# Designing a Binder for an AMIN-like Domain-Containing Protein

The target is an AMIN-like domain-containing protein from a Verrucomicrobiota bacterium.

Target sequence: MLVQKAEIACCEGYDRIVFAFEGFHHPTWKVRYVHAPIQQCASGNNIAVTGNAFLQISMDTAQAHTDAGQPTITERDRHLNCRNLKQLVLTCDFEAKVGFVLGLASKKPYRLIELQNPTRLVVDVKN

Starting binder sequence: QVDILLKNGNLDPEAYAKSGSRIRPWMPAGDDDDPEAVAEYKASPEYKALLAIAEKRGDERQLELLN

Every structure and every binding outcome described here comes from a structure prediction model, not from a laboratory measurement.

## 1. G20S

Problem: Gly20 of the binder sits in the loop just before its first strand, where it lightly touches the target's Gln116. The mutation G20S adds a small polar side chain. How is the predicted favourability of binding affected?

Solution: It is essentially unaffected in the model, and the starting design stays the incumbent. Ser20 still only brushes Gln116. Elsewhere, the binder's Trp26 now also reaches the target's Tyr14. A small hydroxyl at a lightly used edge probably has little to gain or lose.

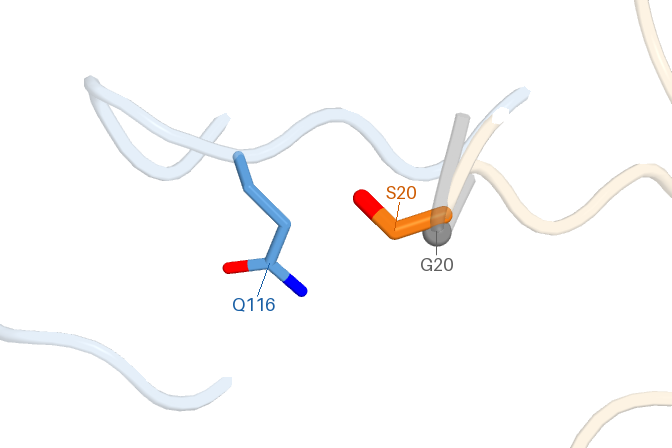
Close-up of G20S, with the old side chain in gray, the new one in orange and the target's Gln116 in blue. Here and below, any dashes link polar atoms that lie close in one sampled model; a bond that most other predictions lack is treated as absent in the text.

## 2. L5I

Problem: Leu5 lies in the binder's N-terminal loop, in slight contact with the target's Ile113 and Leu115. L5I moves a branch of the side chain without changing its size or greasiness. Does this mutation weaken the predicted interaction between binder and target?

Solution: No, the predicted interaction is essentially unchanged, and the incumbent stays. Ile5 keeps the same two light contacts, and Trp26 again gains Tyr14. The likely reason is simple: one aliphatic side chain replaces another of equal size, against aliphatic neighbours.

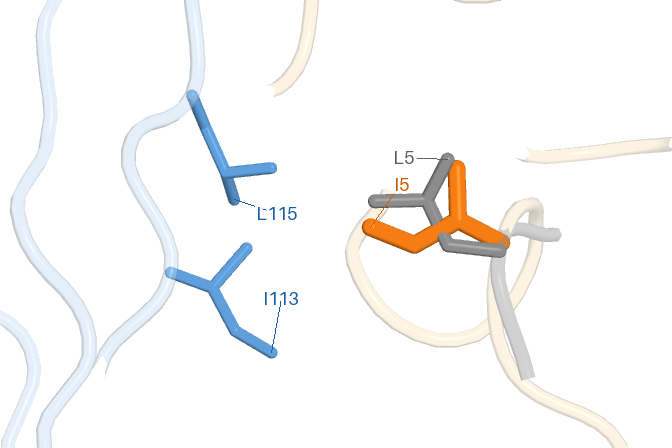
Close-up of L5I beside the target's Ile113 and Leu115.

## 3. G20K/R22E/P25S

Problem: Three mutations arrive together. Gly20 grazes the target's Gln116. Arg22, in the binder's first strand, pairs backbone to backbone with Glu114. Pro25, in the loop after that strand, lightly touches Tyr110 and Arg111. We are deciding which designs to keep, so should the G20K/R22E/P25S variant be expected to bind the target worse than the incumbent?

Solution: Yes, far worse by prediction, and the incumbent stays. The model no longer places the binder confidently, so there are no new contacts to read. R22E may contribute, since it sets a negative side chain near the target's negative Glu114, but the three mutations cannot be separated here.

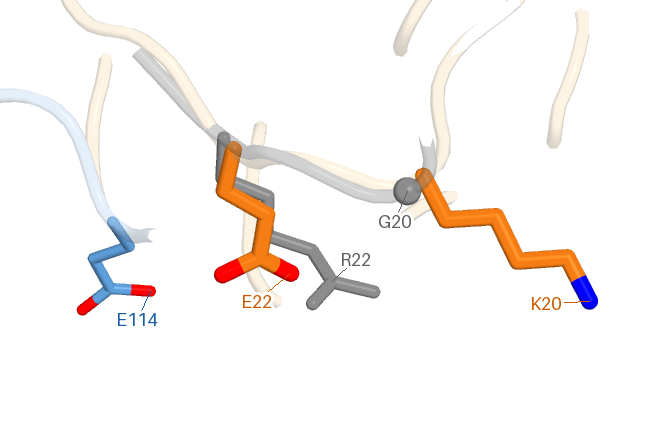
Close-up of R22E and G20K near the target's Glu114.

## 4. S21G/R22M/W26Y

Problem: Ser21 lightly touches the target's Glu114 and Leu115, and Arg22 pairs with Glu114 through its backbone. Trp26, in the loop after the first strand, lies against Pro109, Tyr110, Arg111, Asp124, Val125 and Lys126. What consequence does S21G/R22M/W26Y have for the predicted binding?

Solution: Binding is predicted to become weaker, and the incumbent stays. Gly21 and Met22 keep the contacts of their predecessors, and the backbone of the binder's Ala29 gains a hydrogen bond to Lys107. Tyr26, however, loses Asp124 and Val125. The smaller aromatic probably covers less of the target, though the other two mutations could share the blame.

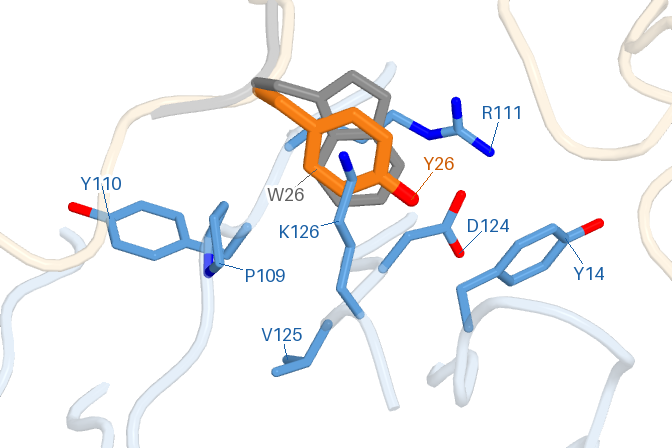
Close-up of W26Y among the target's Tyr14, Pro109, Tyr110, Arg111, Asp124, Val125 and Lys126.

## 5. W26N

Problem: Now Trp26 changes alone. In the incumbent it spans the same six target residues, from Pro109 to Arg111 and from Asp124 to Lys126. W26N swaps a large aromatic for a short polar amide. What is the predicted verdict?

Solution: Strongly detrimental, as modelled, and the incumbent stays. The confident placement of the binder disappears altogether. Asparagine has neither the size nor the nonpolar surface to replace tryptophan, which is the likely reason, and here no other mutation confuses the picture.

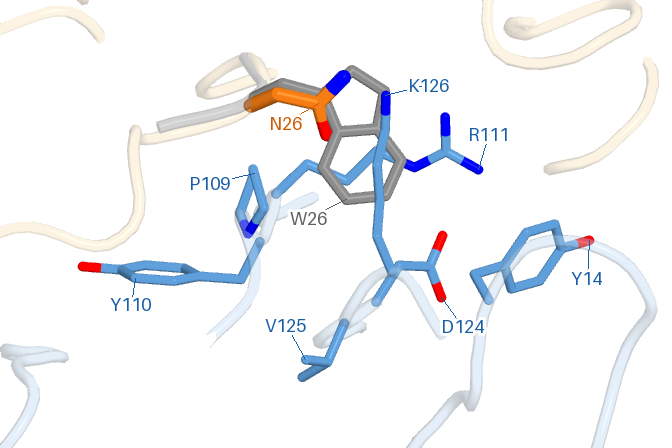
Close-up of W26N among the target's Tyr14, Pro109, Tyr110, Arg111, Asp124, Val125 and Lys126.

## 6. Q1D

Problem: Gln1, at the very start of the binder, makes a hydrogen bond to the target's Arg120. Q1D offers that arginine a negative charge instead. How is the predicted favourability of binding affected?

Solution: It is about the same in the model, and the incumbent stays. Asp1 does form a salt bridge with Arg120. The binder's Asp3 also forms one with Arg16, and Trp26 touches Tyr14. Why so little return? Perhaps because charged groups must give up water to pair, which can offset much of the gain.

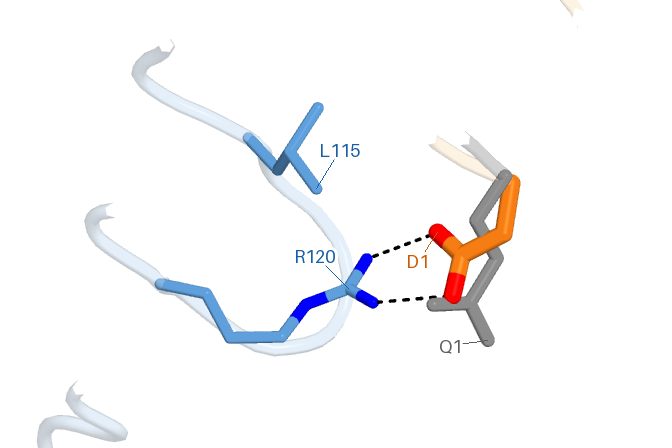
Close-up of Q1D near the target's Leu115 and Arg120.

## 7. P25L

Problem: Pro25 is the binder residue directly before Trp26, and it lightly touches the target's Tyr110 and Arg111. P25L replaces a rigid ring with a flexible, greasy chain. Does it weaken the predicted interaction between binder and target?

Solution: Yes, by a large margin in the prediction, and the incumbent stays. The binder loses its confident position on the target. Proline's own contacts are slight, so its value may lie in stiffening the loop that carries Trp26, something leucine cannot do.

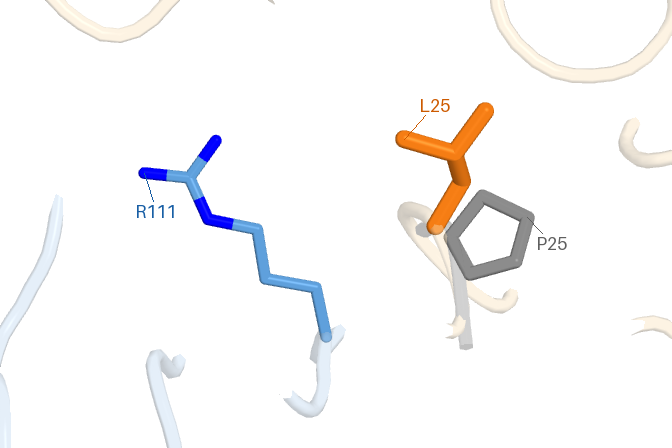
Close-up of P25L near the target's Arg111.

## 8. G20S/I23F/R61Y

Problem: G20S returns with two companions. Gly20 grazes the target's Gln116, Ile23 in the first strand rests on Ile113, and Arg61 in the binder's last helix forms a salt bridge with Glu114. Should we expect the G20S/I23F/R61Y variant to bind the target worse than the incumbent?

Solution: No, it is predicted to bind better, and it becomes the incumbent. Phe23 stays on Ile113, while Tyr61 trades the salt bridge for a hydrogen bond to Glu114 plus packing against it. Asp3 pairs with Arg16, Trp26 reaches Tyr14, and Leu65 lets go of Glu114. G20S alone is neutral in step 1, so the gain probably involves the added aromatics, but nothing separates those two.

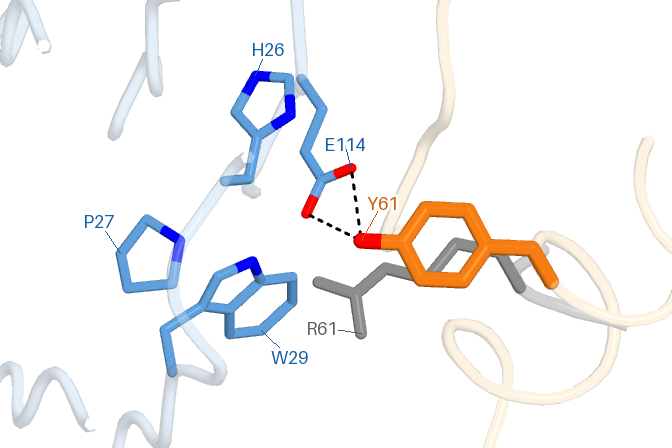
Close-up of R61Y near the target's His26, Pro27, Trp29 and Glu114.

## 9. R24L

Problem: Arg24, in the binder's first strand, lies against the target's Trp29 and Leu112 and pairs with Leu112 backbone to backbone. R24L keeps some length but removes the charge. What consequence does it have for the predicted binding?

Solution: Binding is predicted to become weaker, so the incumbent stays. Leu24 holds the old contacts and even adds Tyr110. Meanwhile Asp3 loses Arg16, Tyr61 loses Glu114, and Ser21 gains a hydrogen bond to the backbone of Glu114. Leucine covers the surface but lacks arginine's charged end, a plausible part of the cost.

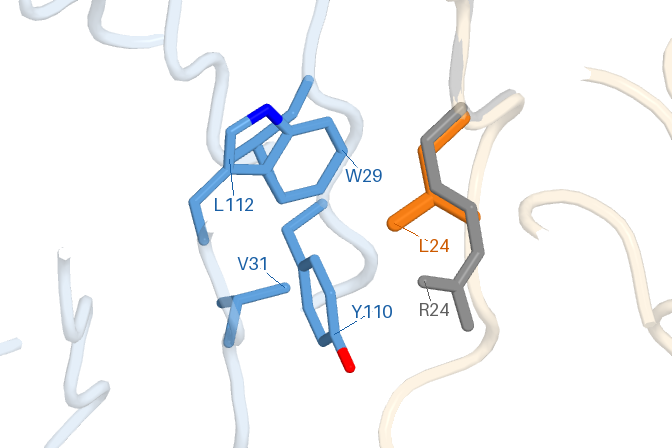
Close-up of R24L near the target's Trp29, Val31, Tyr110 and Leu112.

## 10. R22H

Problem: Arg22 meets the target through a backbone-to-backbone hydrogen bond with Glu114. R22H leaves that backbone in place and shortens the side chain into an aromatic ring. What is the predicted verdict?

Solution: Neutral, as computed, and the incumbent stays. His22 keeps the backbone pairing, and the binder's Glu46 picks up a salt bridge with the target's Arg111. Since the main contact here belongs to the backbone, a change of side chain may matter little.

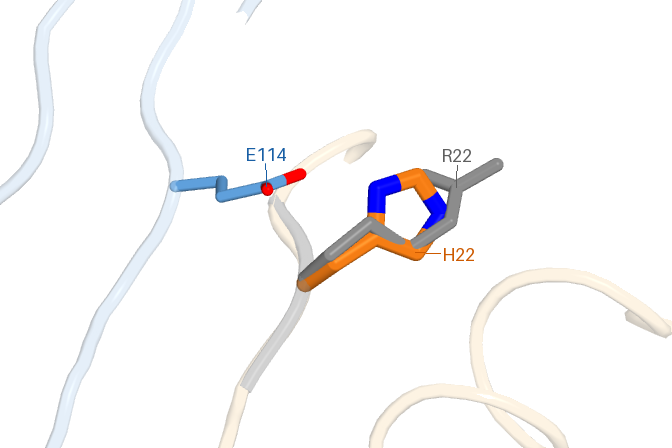
Close-up of R22H near the target's Glu114.

## 11. R24K

Problem: Back to Arg24, with its contacts to the target's Trp29 and Leu112. R24K keeps the positive charge but gives up the broad, flat end group of arginine. How is the predicted favourability of binding affected?

Solution: It goes down in the model, and the incumbent stays. Lys24 keeps Trp29 and the backbone pairing but no longer rests on the side of Leu112. Tyr61 also stops packing against Glu114. So charge alone does not seem to be enough; arginine's wider end group may simply cover more.

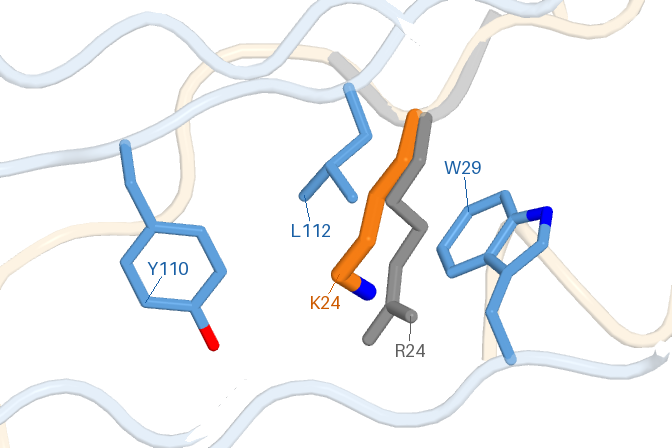
Close-up of R24K near the target's Trp29, Tyr110 and Leu112.

## 12. R24L/P28L/D31G

Problem: R24L comes back with two loop mutations. Arg24 touches the target's Trp29 and Leu112, Pro28 skims Pro109, and Asp31 has no steady contact with the target. Does R24L/P28L/D31G weaken the predicted interaction?

Solution: Yes, and severely, by prediction; the incumbent stays. Leu24 again covers Trp29, Tyr110 and Leu112, and Leu28 still skims Pro109. Ser21 and Arg22 even gain polar contacts with Glu114, and Ser21 one with Gln116, while Tyr61 loses Glu114. Contacts alone do not explain so large a drop. R24L alone costs less in step 9, so the loop changes may add to the harm, perhaps through lost stiffness.

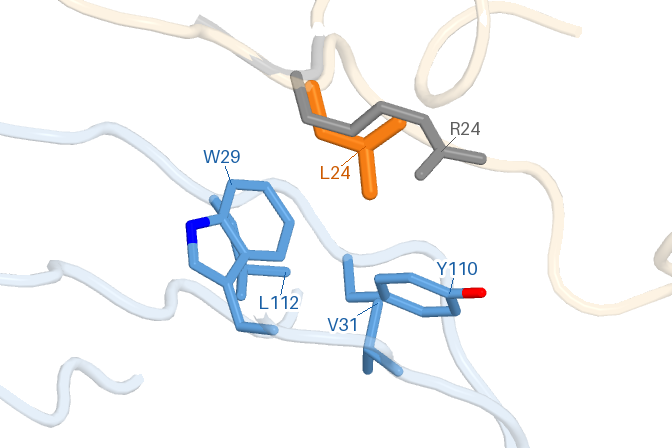
Close-up of R24L near the target's Trp29, Val31, Tyr110 and Leu112.

## 13. L65I

Problem: Leu65, near the end of the binder's last helix, lies against the target's Trp29. L65I keeps the size and the greasiness and moves a branch. Should we expect this variant to bind the target worse than the incumbent?

Solution: No, better according to the model, and it becomes the incumbent. Ile65 stays on Trp29, and the binder's Phe23 now also lies against Arg111. The direct contact is the same as before, so the contacts give only a thin explanation of the gain.

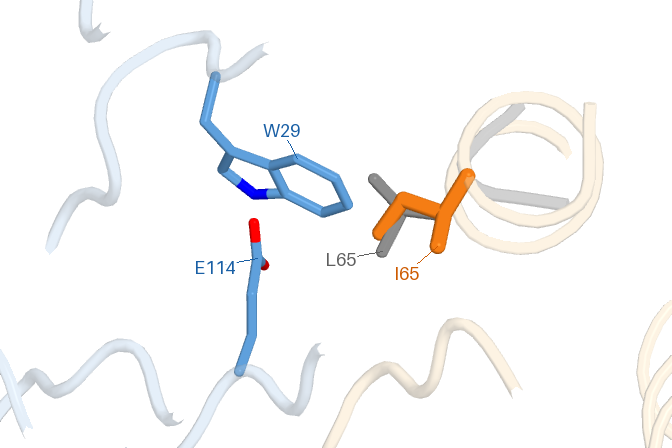
Close-up of L65I near the target's Trp29 and Glu114.

## 14. R24L

Problem: The incumbent now carries Ile65 beside the same target Trp29 that Arg24 touches. Arg24 also keeps its side-chain and backbone contacts with Leu112. What consequence does R24L have for predicted binding in this new setting?

Solution: Binding is again predicted to become weaker, and the incumbent stays. Leu24 reproduces every contact of the arginine, so the contact pattern does not account for the loss. What it does lack is the charge, as in step 9.

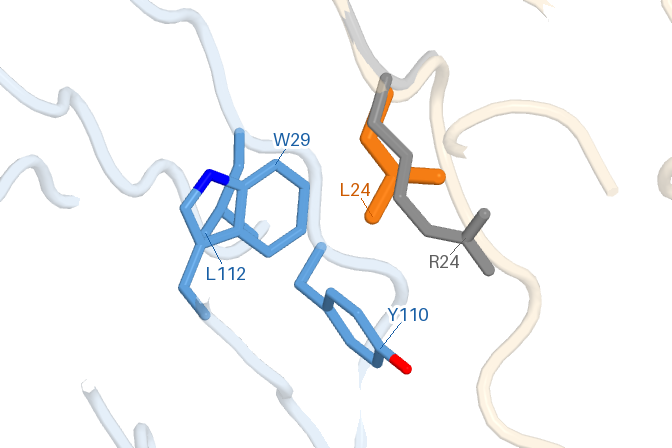
Close-up of R24L near the target's Trp29, Tyr110 and Leu112.

## 15. V2R/L6F/R22M/R24H

Problem: Four mutations come at once. Val2 rests on the target's Arg16, Ile113, Leu115 and Val122, and Leu6 on Arg111. Arg22 pairs with and packs against Glu114, and Arg24 holds Trp29 and Leu112. What is the predicted verdict on V2R/L6F/R22M/R24H?

Solution: Strongly detrimental in the model, and the incumbent stays. No reliable placement survives. V2R brings a positive charge towards the target's Arg16 and into greasy surroundings, a likely contributor, but four simultaneous changes allow no firm assignment.

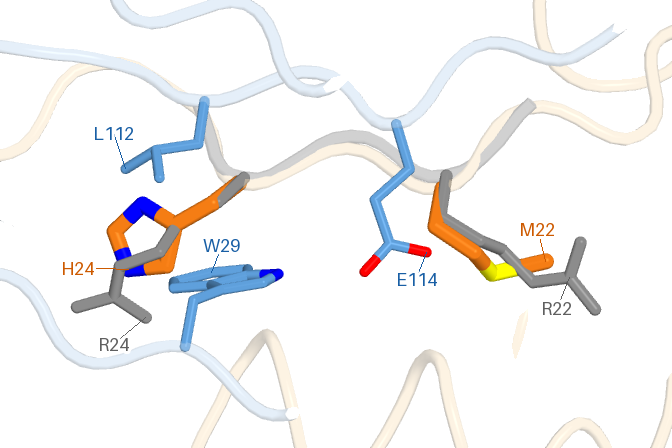
Close-up of R24H and R22M near the target's Trp29, Leu112 and Glu114.

## 16. D12N/S21A/R22H/I65L

Problem: Asp12 has no steady contact with the target. Ser21 lightly touches Glu114 and Leu115, Arg22 pairs with and packs against Glu114, and Ile65 lies on Trp29. I65L restores the original leucine. How does D12N/S21A/R22H/I65L affect the predicted favourability of binding?

Solution: It goes up by prediction, and this variant becomes the incumbent. Ala21 adds a light touch on Ile113, His22 keeps the backbone pairing, and Leu65 stays on Trp29. Yet Phe23 loses Arg111 and Arg24 loses its side-chain contact with Leu112, so the contacts do not explain the gain, and no single mutation can claim it.

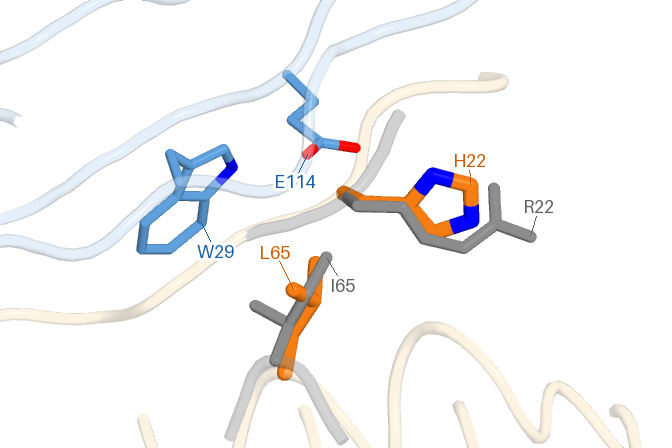
Close-up of R22H and I65L near the target's Trp29 and Glu114.

## 17. W26Y/P28L/A29E

Problem: Trp26 now covers the target's Tyr14 as well as Pro109, Tyr110, Arg111, Asp124, Val125 and Lys126. Pro28 skims Pro109 and Tyr110, and Ala29 rests on Lys107 and Lys108. Does W26Y/P28L/A29E weaken the predicted interaction?

Solution: Yes, it is predicted to weaken it, and the incumbent stays. Tyr26 gains a hydrogen bond to Arg111 but loses Tyr14 and Val125. Leu28 settles on Lys107, Lys108 and Pro109, while Glu29 turns to Arg32 and Tyr33. Met27 also loses its packing on Tyr110. Tyrosine's smaller surface may again matter, though the trio hides each share.

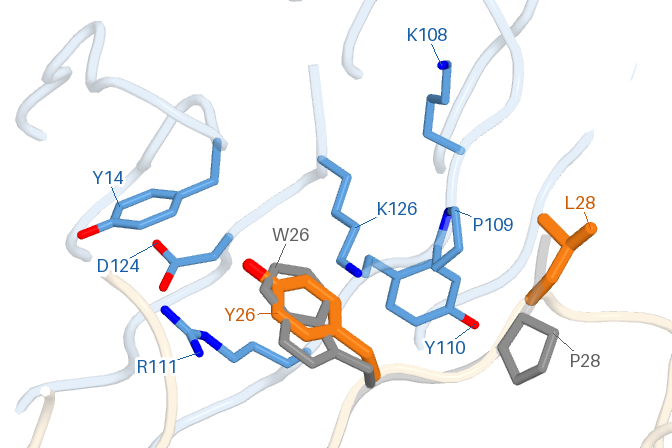
Close-up of W26Y and P28L near the target's Tyr14, Lys108, Pro109, Tyr110, Arg111, Asp124 and Lys126.

## 18. L5Y

Problem: Leu5 still makes only light contact with the target's Ile113 and Leu115. L5Y puts a much larger aromatic, with a hydroxyl, in its place. Should we expect this variant to bind the target worse than the incumbent?

Solution: Yes, far worse by prediction, and the incumbent stays. Tyr5 packs more fully against Leu115, and Asp31 gains a salt bridge with Lys107. But the neighbouring Val2 leaves Ile113 for Val122. The added bulk probably disturbs this stretch of loop more than its new contact repays.

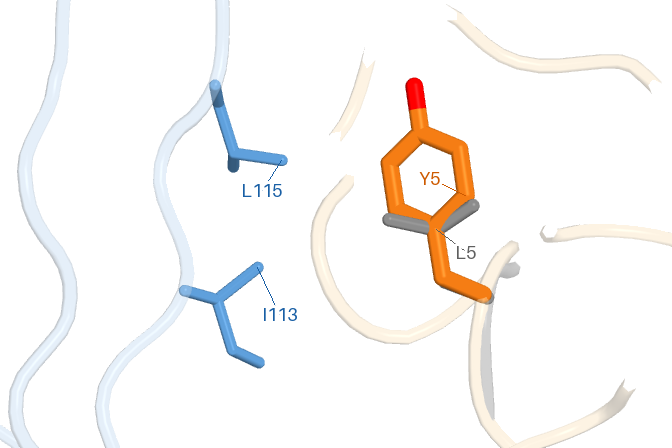
Close-up of L5Y near the target's Ile113 and Leu115.

## 19. E46D

Problem: Glu46, in the binder's third helix, lightly touches the target's Arg111. E46D keeps the negative charge on a shorter side chain. What consequence does it have for the predicted binding?

Solution: Binding is predicted to become stronger, and this variant becomes the incumbent. Asp46 has no steady contact with the target at all, so the interface does not explain the improvement.

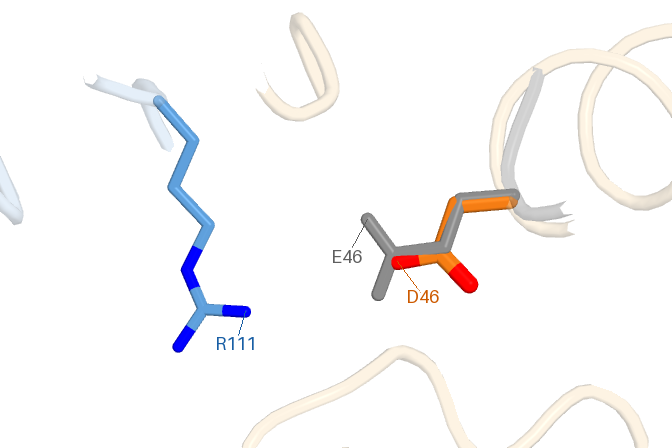
Close-up of E46D near the target's Arg111.

## The final design

The last incumbent is the overall best, predicted to bind far better than the starting design.

Final binder sequence: QVDILLKNGNLNPEAYAKSSAHFRPWMPAGDDDDPEAVAEYKASPDYKALLAIAEKRGDEYQLELLN

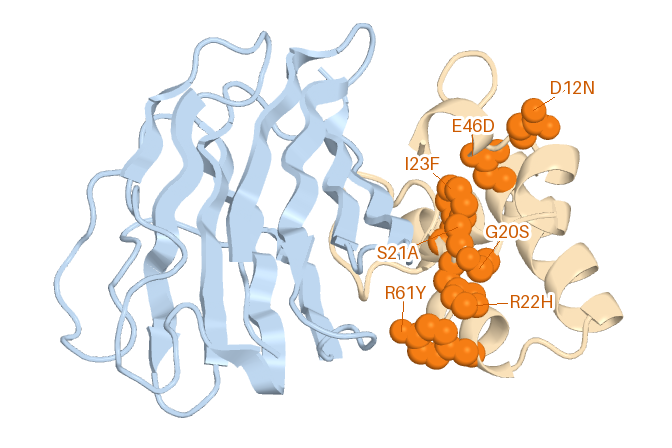
The whole final complex, with the target in pale blue, the binder in pale orange and the side chains that differ from the start as orange spheres.

## What this target wants from a binder

The predictions favor a large aromatic at binder position 26, to cover the target's Tyr14, the run from Pro109 to Arg111, and the run from Asp124 to Lys126. Asparagine there is ruinous in the model, and tyrosine appears only in weaker combinations. Pro25 is best kept: leucine alone costs a great deal, and serine appears in a failing trio.

Position 24 favors arginine against Trp29 and Leu112. Leucine lacks its charge, lysine lacks its broad end group, and both are predicted to be worse. The first strand should also keep its backbone pairing with Leu112 and Glu114. At position 22, histidine is tolerated, while glutamate and methionine appear only in losing groups.

Position 5 favors a modest aliphatic: leucine and isoleucine are equivalent, and tyrosine is far too disruptive. Position 65 wants leucine or isoleucine on Trp29, with no settled choice between them. Phe23 on Ile113 and Tyr61 on Glu114 belong to a favorable combination, but their separate shares are unknown. Aspartate is preferred at position 46, for reasons the contacts do not show.

Finally, more contacts do not guarantee a better prediction. An added salt bridge at position 1 changes nothing, and several losing variants gain contacts. What the model favors is keeping the tryptophan, the arginine and the loop that supports them, and avoiding bulk or misplaced charge around them.